User: How can a binder grip a helical surface where acidic and polar side chains lie among leucines and aromatic rings? My target is a DUF1801 domain-containing protein from the Terrabacteria group, and my binder is a nanobody.

Target: MRSTAATVDEYLDTVPADRRAVLAQLRQLCLEYLTGYDEAMTYGMPGYSRNGTLEVGFNSQKHYVSLYILNKDVLDKHRQRFTDAGKGCIRYKKPEDIDFSVVVRILRDTVTSDATMCP

Starting nanobody: DVQLVESGGGLVQPGGSLRLSCAASESIANVYFLAWYRQGPGEQRELVAVIGRRGIATYADSVKGRFTISRDNAKNMVYLLMSNLRPEDTAVYYCNRGYNAPWGQGTQVTVSS

Predicted structure:
Amino acid sequence: MRSTAATVDEYLDTVPADRRAVLAQLRQLCLEYLTGYDEAMTYGMPGYSRNGTLEVGFNSQKHYVSLYILNKDVLDKHRQRFTDAGKGCIRYKKPEDIDFSVVVRILRDTVTSDATMCP
Amino acid sequence: DVQLVESGGGLVQPGGSLRLSCAASESIANVYFLAWYRQGPGEQRELVAVIGRRGIATYADSVKGRFTISRDNAKNMVYLLMSNLRPEDTAVYYCNRGYNAPWGQGTQVTVSS
């Protein structure tokens, strides 16, 4: 069921308390690394878009935390680091399973990989 | 390893103000997540405030408008300015650089008449 929160601040107040800190950390990394992206609630979750294209998002699900990496080249580059990675997302069953150093690498690659625009 | 040492706690009356300090053993200029947490008697530790490398700050609803987190990279310090303190703010306050980073000893804040 999608969140009805209008802002990411509001969304974080609605998530389970045991996940709030880790989701706040994911948000902070997105704000810091996704320079030039727009943060908005998208499909009921925090989302980060560039030029109108959603590229990153995350959500608290009933049984896991999802990190959406919608640039397939970026996701595929890092896929071997995860045991539960789908076509567009990484699923973390426990907050402690999130390796934030790997998240930083993925976010840096997201920003640079859309350099499919030739220099 | 960056070590973080909390200080500045004490006894304060309701409505009072207090500034907590967090001294880092190494440069924090490239640290992307610096946060204050607190743990009240018999409670779980909760996130209070976060500040990122670019100075973007976020707060728990319970402290919005009353607490201000800041960082001074030149001095390797993180601060929490607490205003309009209430008895429910009584807790041990901890400074930390991430979800899985080790915890310091914390600093006790007691709000009581």

Model: It has to cover nonpolar patches while leaving polar groups a partner or access to water. All structures and binding effects here are computed, and none has been tested experimentally. Numbering runs sequentially along each chain, without an antibody scheme.

User: What does A57Q do?

Model: Binder Ala57, in CDR2, has no steady target contact. The replacement is predicted to strengthen binding and is carried forward. Gln57 only grazes target Gln28, so the benefit may be indirect: binder Tyr32 gains packing against target Val104, and binder Gly55 a backbone hydrogen bond to target Glu32.

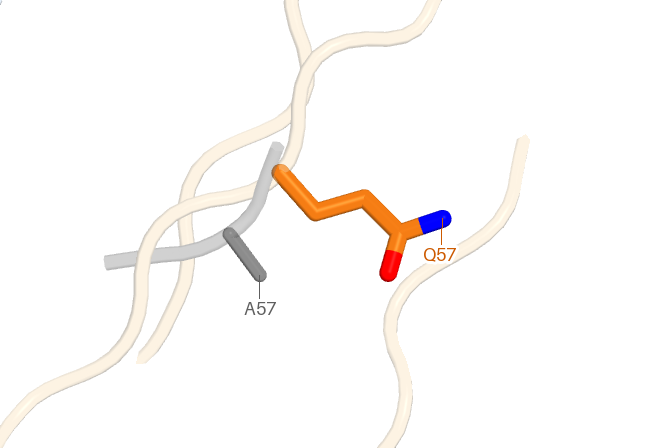
A57Q, with the old side chain gray and the new one orange; target residues, blue in close-ups, are too distant to appear here. In every panel, a dashed line is a polar contact in that particular model; only those that persist from model to model count as bonds in the text.

User: Building on that, what about F33L/T58Q?

Model: Binder Phe33, in CDR1, rests against target Ala24, Gln25 and Gln28, while binder Thr58 skims target Arg27, Gln28 and Leu31. Predicted binding is much weaker, with no reliable pose. Losing the ring or lengthening residue 58 could each spoil the fit.

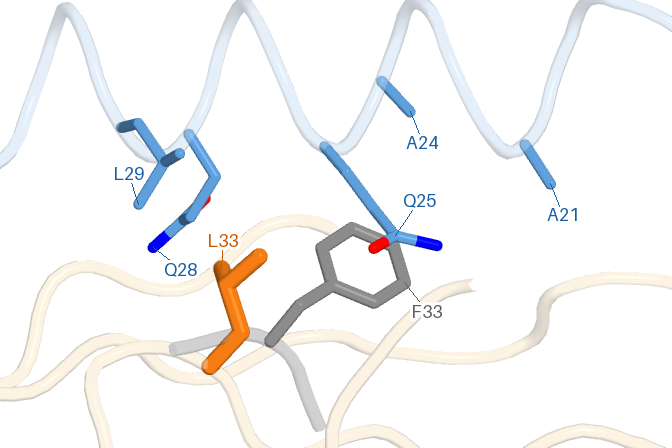
F33L with target Ala21, Ala24, Gln25, Gln28 and Leu29.

User: And I51L?

Model: Binder Ile51, in CDR2, only brushes target Gln28. Predicted binding is essentially unchanged, so isoleucine stays. Leucine makes the same glancing contact, which probably explains the small difference.

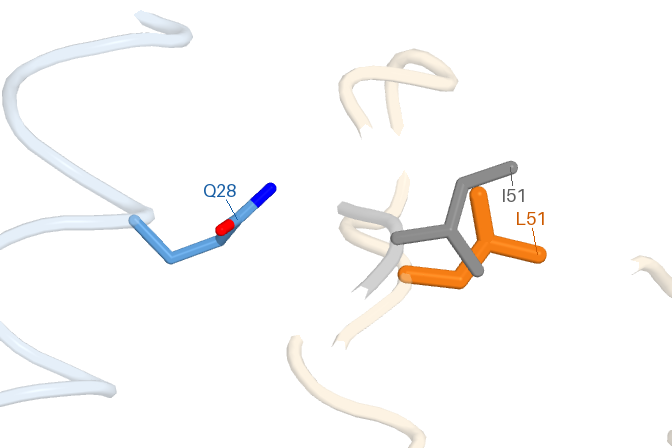
I51L beside target Gln28.

User: What happens with I56D?

Model: Binder Ile56, in CDR2, lies against target Leu31 and Glu32, and its backbone hydrogen-bonds to target Gln28 and Glu32. The replacement is expected to hurt greatly, and no dependable pose emerges. Aspartate likely sacrifices nonpolar packing while bringing negative charge near that glutamate.

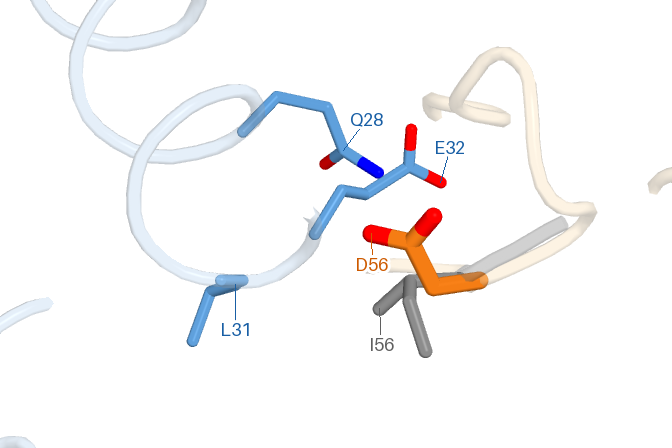
I56D laid onto the earlier pose, with target Gln28, Leu31 and Glu32.

User: How about F33L/I56M?

Model: Binder Phe33 and Ile56 cover neighboring stretches of the target helix from Ala24 to Glu32. The pair is predicted to weaken binding. Leu33 contacts target Gln25, Gln28, Leu29 and Phe100, while Met56 keeps target Leu31 but loses Glu32. Both remain hydrophobic, so shape probably matters too, though their effects cannot be separated.

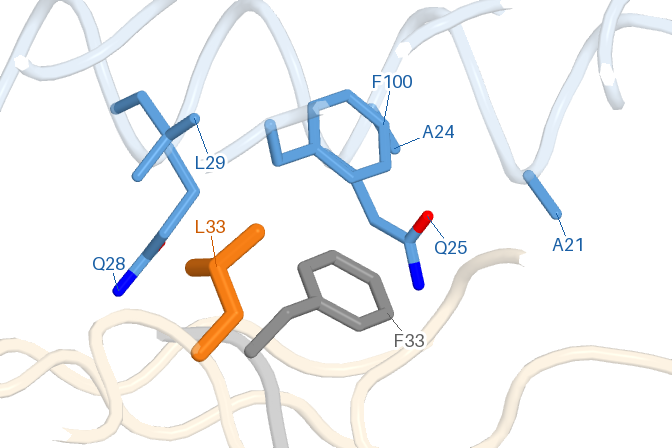
F33L among target Gln25, Gln28, Leu29 and Phe100.

User: What does G98F do?

Model: Binder Gly98, in CDR3, lightly touches target Gln25. Predicted binding is reduced. The new ring packs against Gln25, but binder Tyr32 loses its packing with target Tyr33. The loop may need glycine's small size or flexibility.

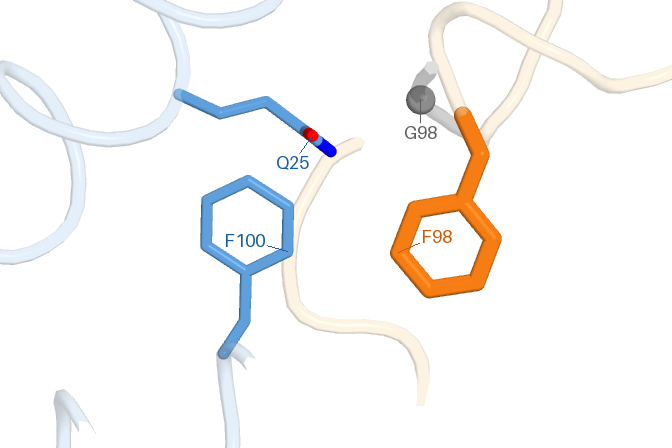
G98F with target Gln25 and Phe100.

User: And I56Y/Y59P/Y99N?

Model: Binder Ile56 covers target Leu31 and Glu32, and binder Tyr59 grazes target Asp9. In CDR3, Tyr99 contacts target Val22, Pro95 and Glu96, with hydrogen bonds to Gln25 and Glu96. This variant is predicted to be strongly deleterious and has no convincing pose. Crowding at 56, a proline-distorted strand and the lost ring at 99 are all plausible causes.

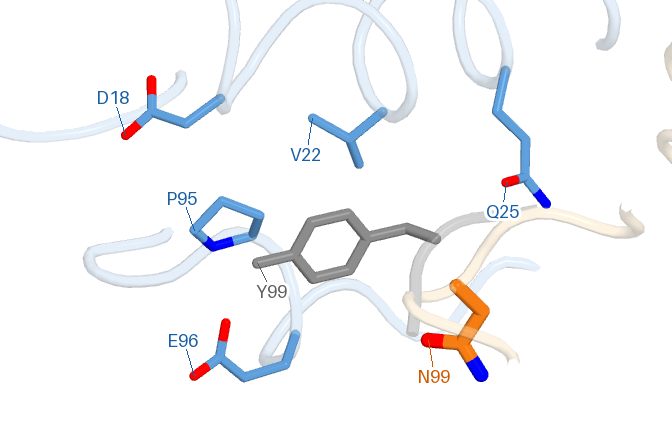
Y99N laid onto the earlier pose, near target Val22, Gln25, Pro95 and Glu96.

User: What about I56Y/Q57A?

Model: Binder Ile56 sits on target Leu31 and Glu32, while binder Gln57 just reaches target Gln28. Predicted binding is much weaker, again without a reliable pose. The starting design docks with Ala57, so suspicion falls on the bulky tyrosine, although undoing the earlier gain probably contributes.

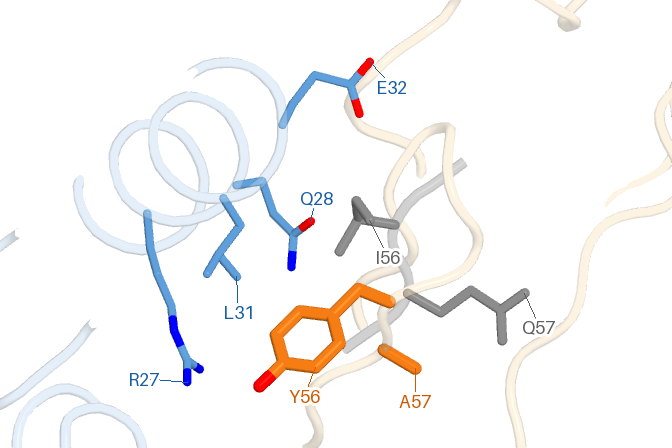
I56Y/Q57A with target Arg27, Gln28, Leu31 and Glu32.

User: How does N30D/V50L/I51T fare?

Model: Binder Asn30 has no steady contact, while binder Val50 presses on target Gln28 and binder Ile51 brushes it. Predicted binding is improved, making this the best design so far, with Gln57 retained. Leu50 spans target Ala24, Gln25 and Gln28. Binder Phe33 trades target Ala24 for Leu29 and Phe100, and binder Thr58 hydrogen-bonds to target Gln28. Asp30 and Thr51 add no contacts, so leucine's longer reach is a plausible but unisolated cause.

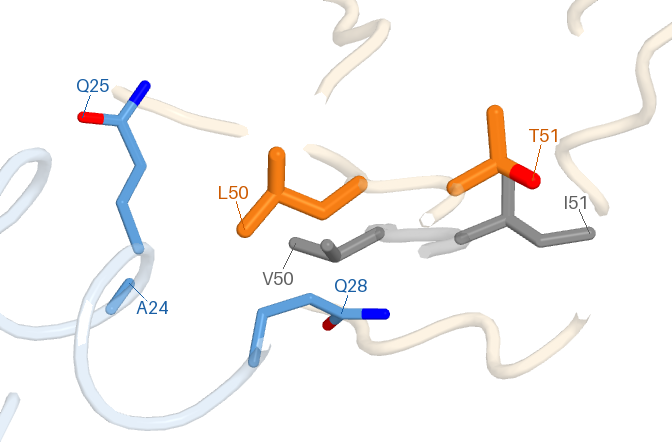
V50L/I51T with target Ala24, Gln25 and Gln28.

User: From there, what does G52R do?

Model: Binder Gly52, in CDR2, lightly touches target Gln28 and Glu32. The replacement is expected to hurt. The nanobody adopts a different pose, with Arg52 forming a salt bridge to target Asp13 and a hydrogen bond to target Asp9's backbone, but approaching the like-charged target Arg20. Arginine probably cannot fit the original arrangement.

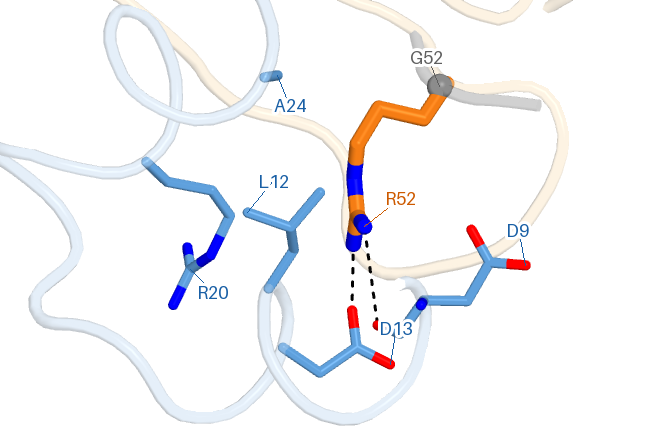
G52R with the old binder laid onto the new pose, near target Asp9, Leu12, Asp13 and Arg20.

User: And L50N/Y99D?

Model: Binder Leu50 covers target Ala24, Gln25 and Gln28, while binder Tyr99 now only skims target Gln25 and Pro95. Predicted binding is weaker. The pose shifts, with Asn50 hydrogen-bonding to target Gln28 and the Asp99 backbone to target Gln25. These bonds seem not to repay the lost nonpolar surface, though either replacement could be responsible.

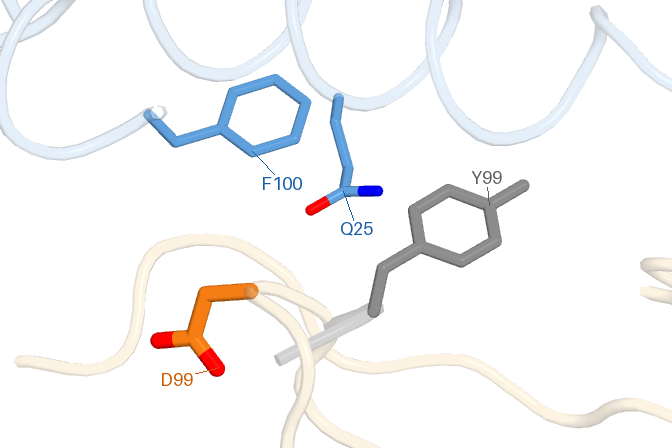
Y99D with the old binder laid onto the new pose, near target Gln25 and Phe100.

User: What about F33E?

Model: Binder Phe33 nestles among target Gln25, Gln28, Leu29 and Phe100. Glutamate is predicted to weaken binding greatly, leaving no trustworthy pose. Burying a charge in this partly hydrophobic patch is probably costly.

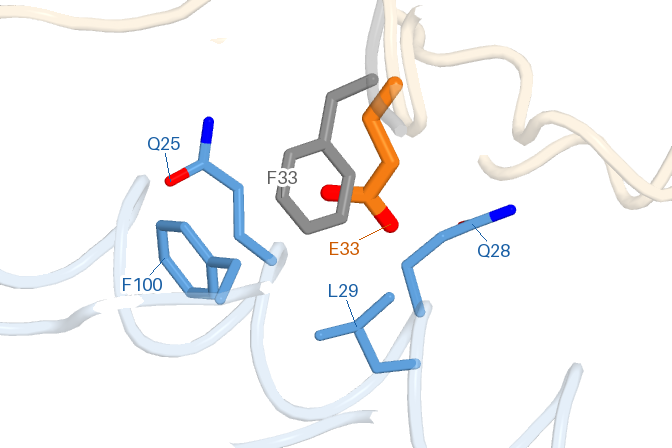
F33E laid onto the earlier pose, with target Gln25, Gln28, Leu29 and Phe100.

User: What happens with R54P?

Model: Binder Arg54, in CDR2, leans on target Glu32 and Tyr33 near target Arg108, and its backbone hydrogen-bonds to Glu32. Predicted binding is sharply reduced, and the pose is uncertain. Proline lacks an amide hydrogen and restricts the backbone, so it may break that bond or distort the loop.

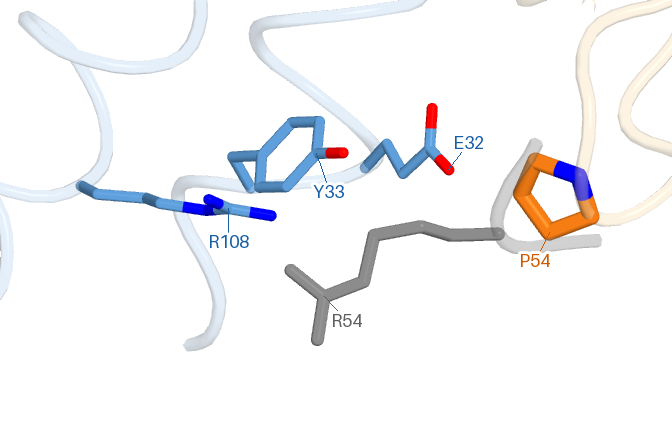
R54P with target Glu32, Tyr33 and Arg108.

User: How about R53F/R97L?

Model: Binder Arg53 makes a backbone hydrogen bond to target Glu32, and binder Arg97, in CDR3, has no steady contact. Predicted binding is stronger, and both replacements join the best design so far. Phe53 keeps the bond and lays its ring against target Glu32 and Tyr33. Binder Gly52 and Arg54 gain hydrogen bonds to that glutamate as binder Gly55 loses one. The added packing may explain the gain, but Leu97, still without steady contact, could help indirectly.

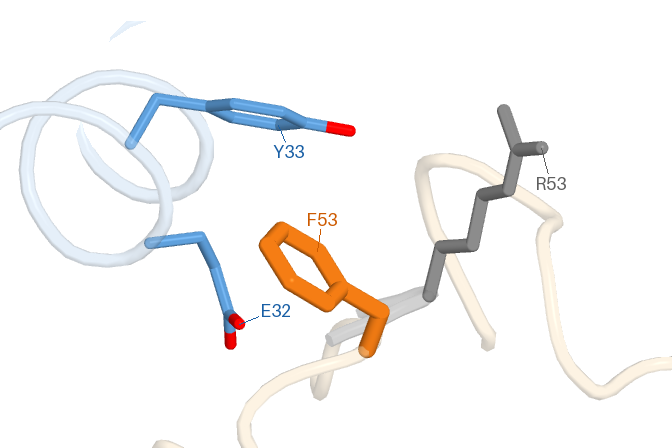
R53F beside target Glu32 and Tyr33.

User: What does I56K do?

Model: Binder Ile56 still rests on target Leu31 and Glu32. Lysine is predicted to be strongly deleterious, with no reliable pose. Despite the nearby acid, a flexible charged chain seems a poor substitute for compact hydrophobic packing.

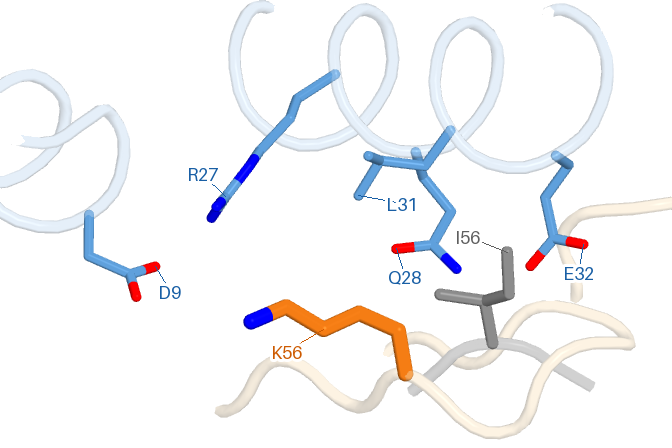
I56K with target Arg27, Gln28, Leu31 and Glu32.

User: And I56N?

Model: Besides that packing, binder Ile56 makes backbone hydrogen bonds to target Gln28 and Glu32. Predicted binding is much weaker. Asn56 keeps both bonds and touches target Leu31, but no longer packs against Glu32. Binder Gly52 loses its bond to that glutamate, and binder Lys64 its salt bridge to target Asp9. A polar side chain of similar size apparently does not suffice.

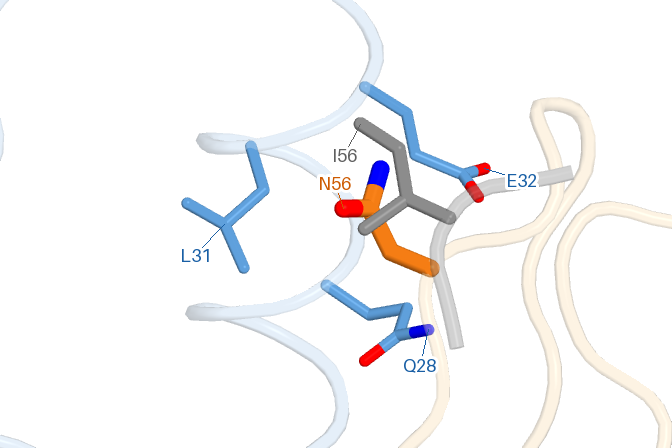
I56N with target Gln28, Leu31 and Glu32.

User: What about F33V/Y99G?

Model: Both binder rings touch target Phe100, with Phe33 also against target Gln25, Gln28 and Leu29, and Tyr99 against target Glu96. The variant is expected to hurt greatly. Val33 keeps its other partners but misses Phe100, and Gly99 makes only a backbone hydrogen bond to target Gln25. Lost aromatic packing is the likely cause, though each replacement's share is unknown.

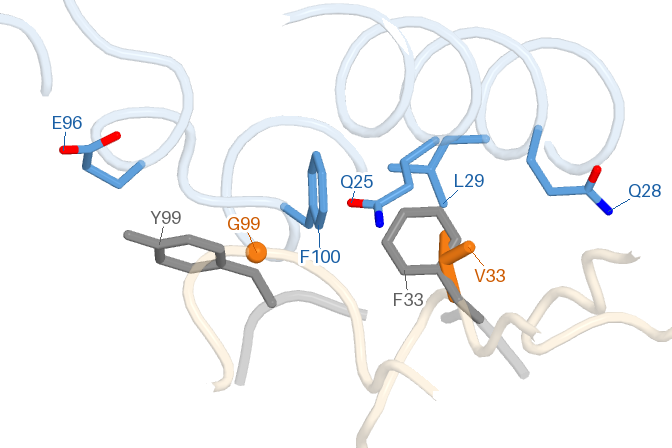
F33V/Y99G with target Gln25, Gln28, Leu29, Glu96 and Phe100.

User: How does Y32L fare?

Model: Binder Tyr32, in CDR1, lies against target Phe100, Ser101 and Val104. The replacement is predicted to be about neutral, so tyrosine stays. Leucine still reaches target Phe100 and Val104, suggesting that nonpolar contact matters more here than the ring or hydroxyl.

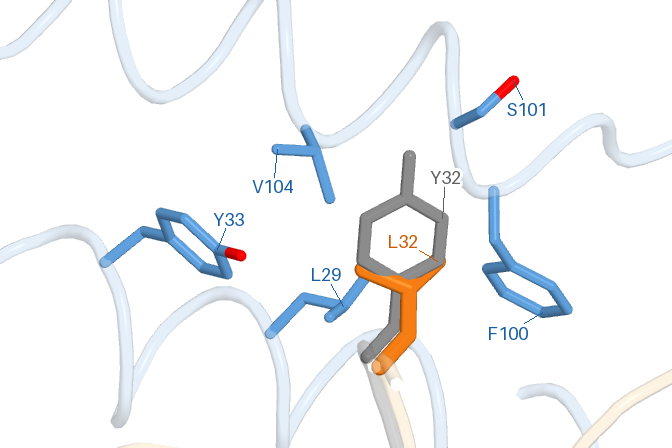
Y32L near target Phe100, Ser101 and Val104.

User: Which design is best overall?

Model: It carries N30D/V50L/I51T/R53F/A57Q/R97L. Its predicted binding is much stronger than the starting nanobody's, with moderate confidence in the modeled interface.

Final nanobody: DVQLVESGGGLVQPGGSLRLSCAASESIADVYFLAWYRQGPGEQRELVALTGFRGIQTYADSVKGRFTISRDNAKNMVYLLMSNLRPEDTAVYYCNLGYNAPWGQGTQVTVSS

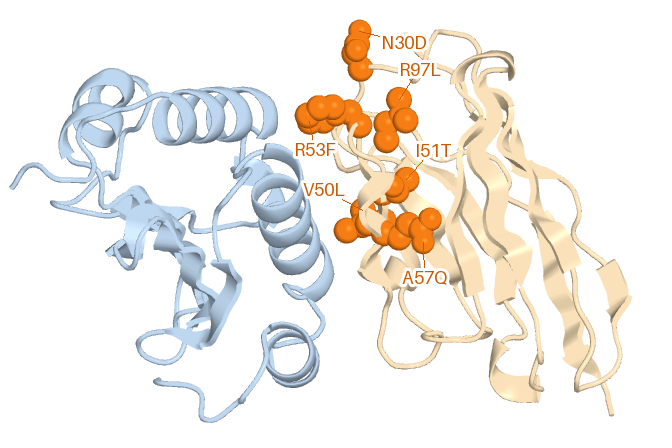
The final complex, with the target pale blue, the binder pale orange and side chains that differ from the start as orange spheres.

User: What does this target want from a binder?

Model: The predictions favor hydrophobic side chains along the target helix from Ala24 to Tyr33, with CDR2 backbone hydrogen bonds to target Gln28 and Glu32. On the binder, they favor isoleucine at 56 against target Leu31 and phenylalanine at 33 against target Leu29 and Phe100. Binder Leu50, Phe53 and Tyr99 also appear useful, though that evidence comes from combined replacements. Glutamine at 57 is expected to help, perhaps indirectly, and binder position 32 accepts tyrosine or leucine.

They disfavor charged or polar side chains at binder position 56, an acid at 33, proline at 54, and bulky replacements for the glycines at 52 and 98, even when those add contacts.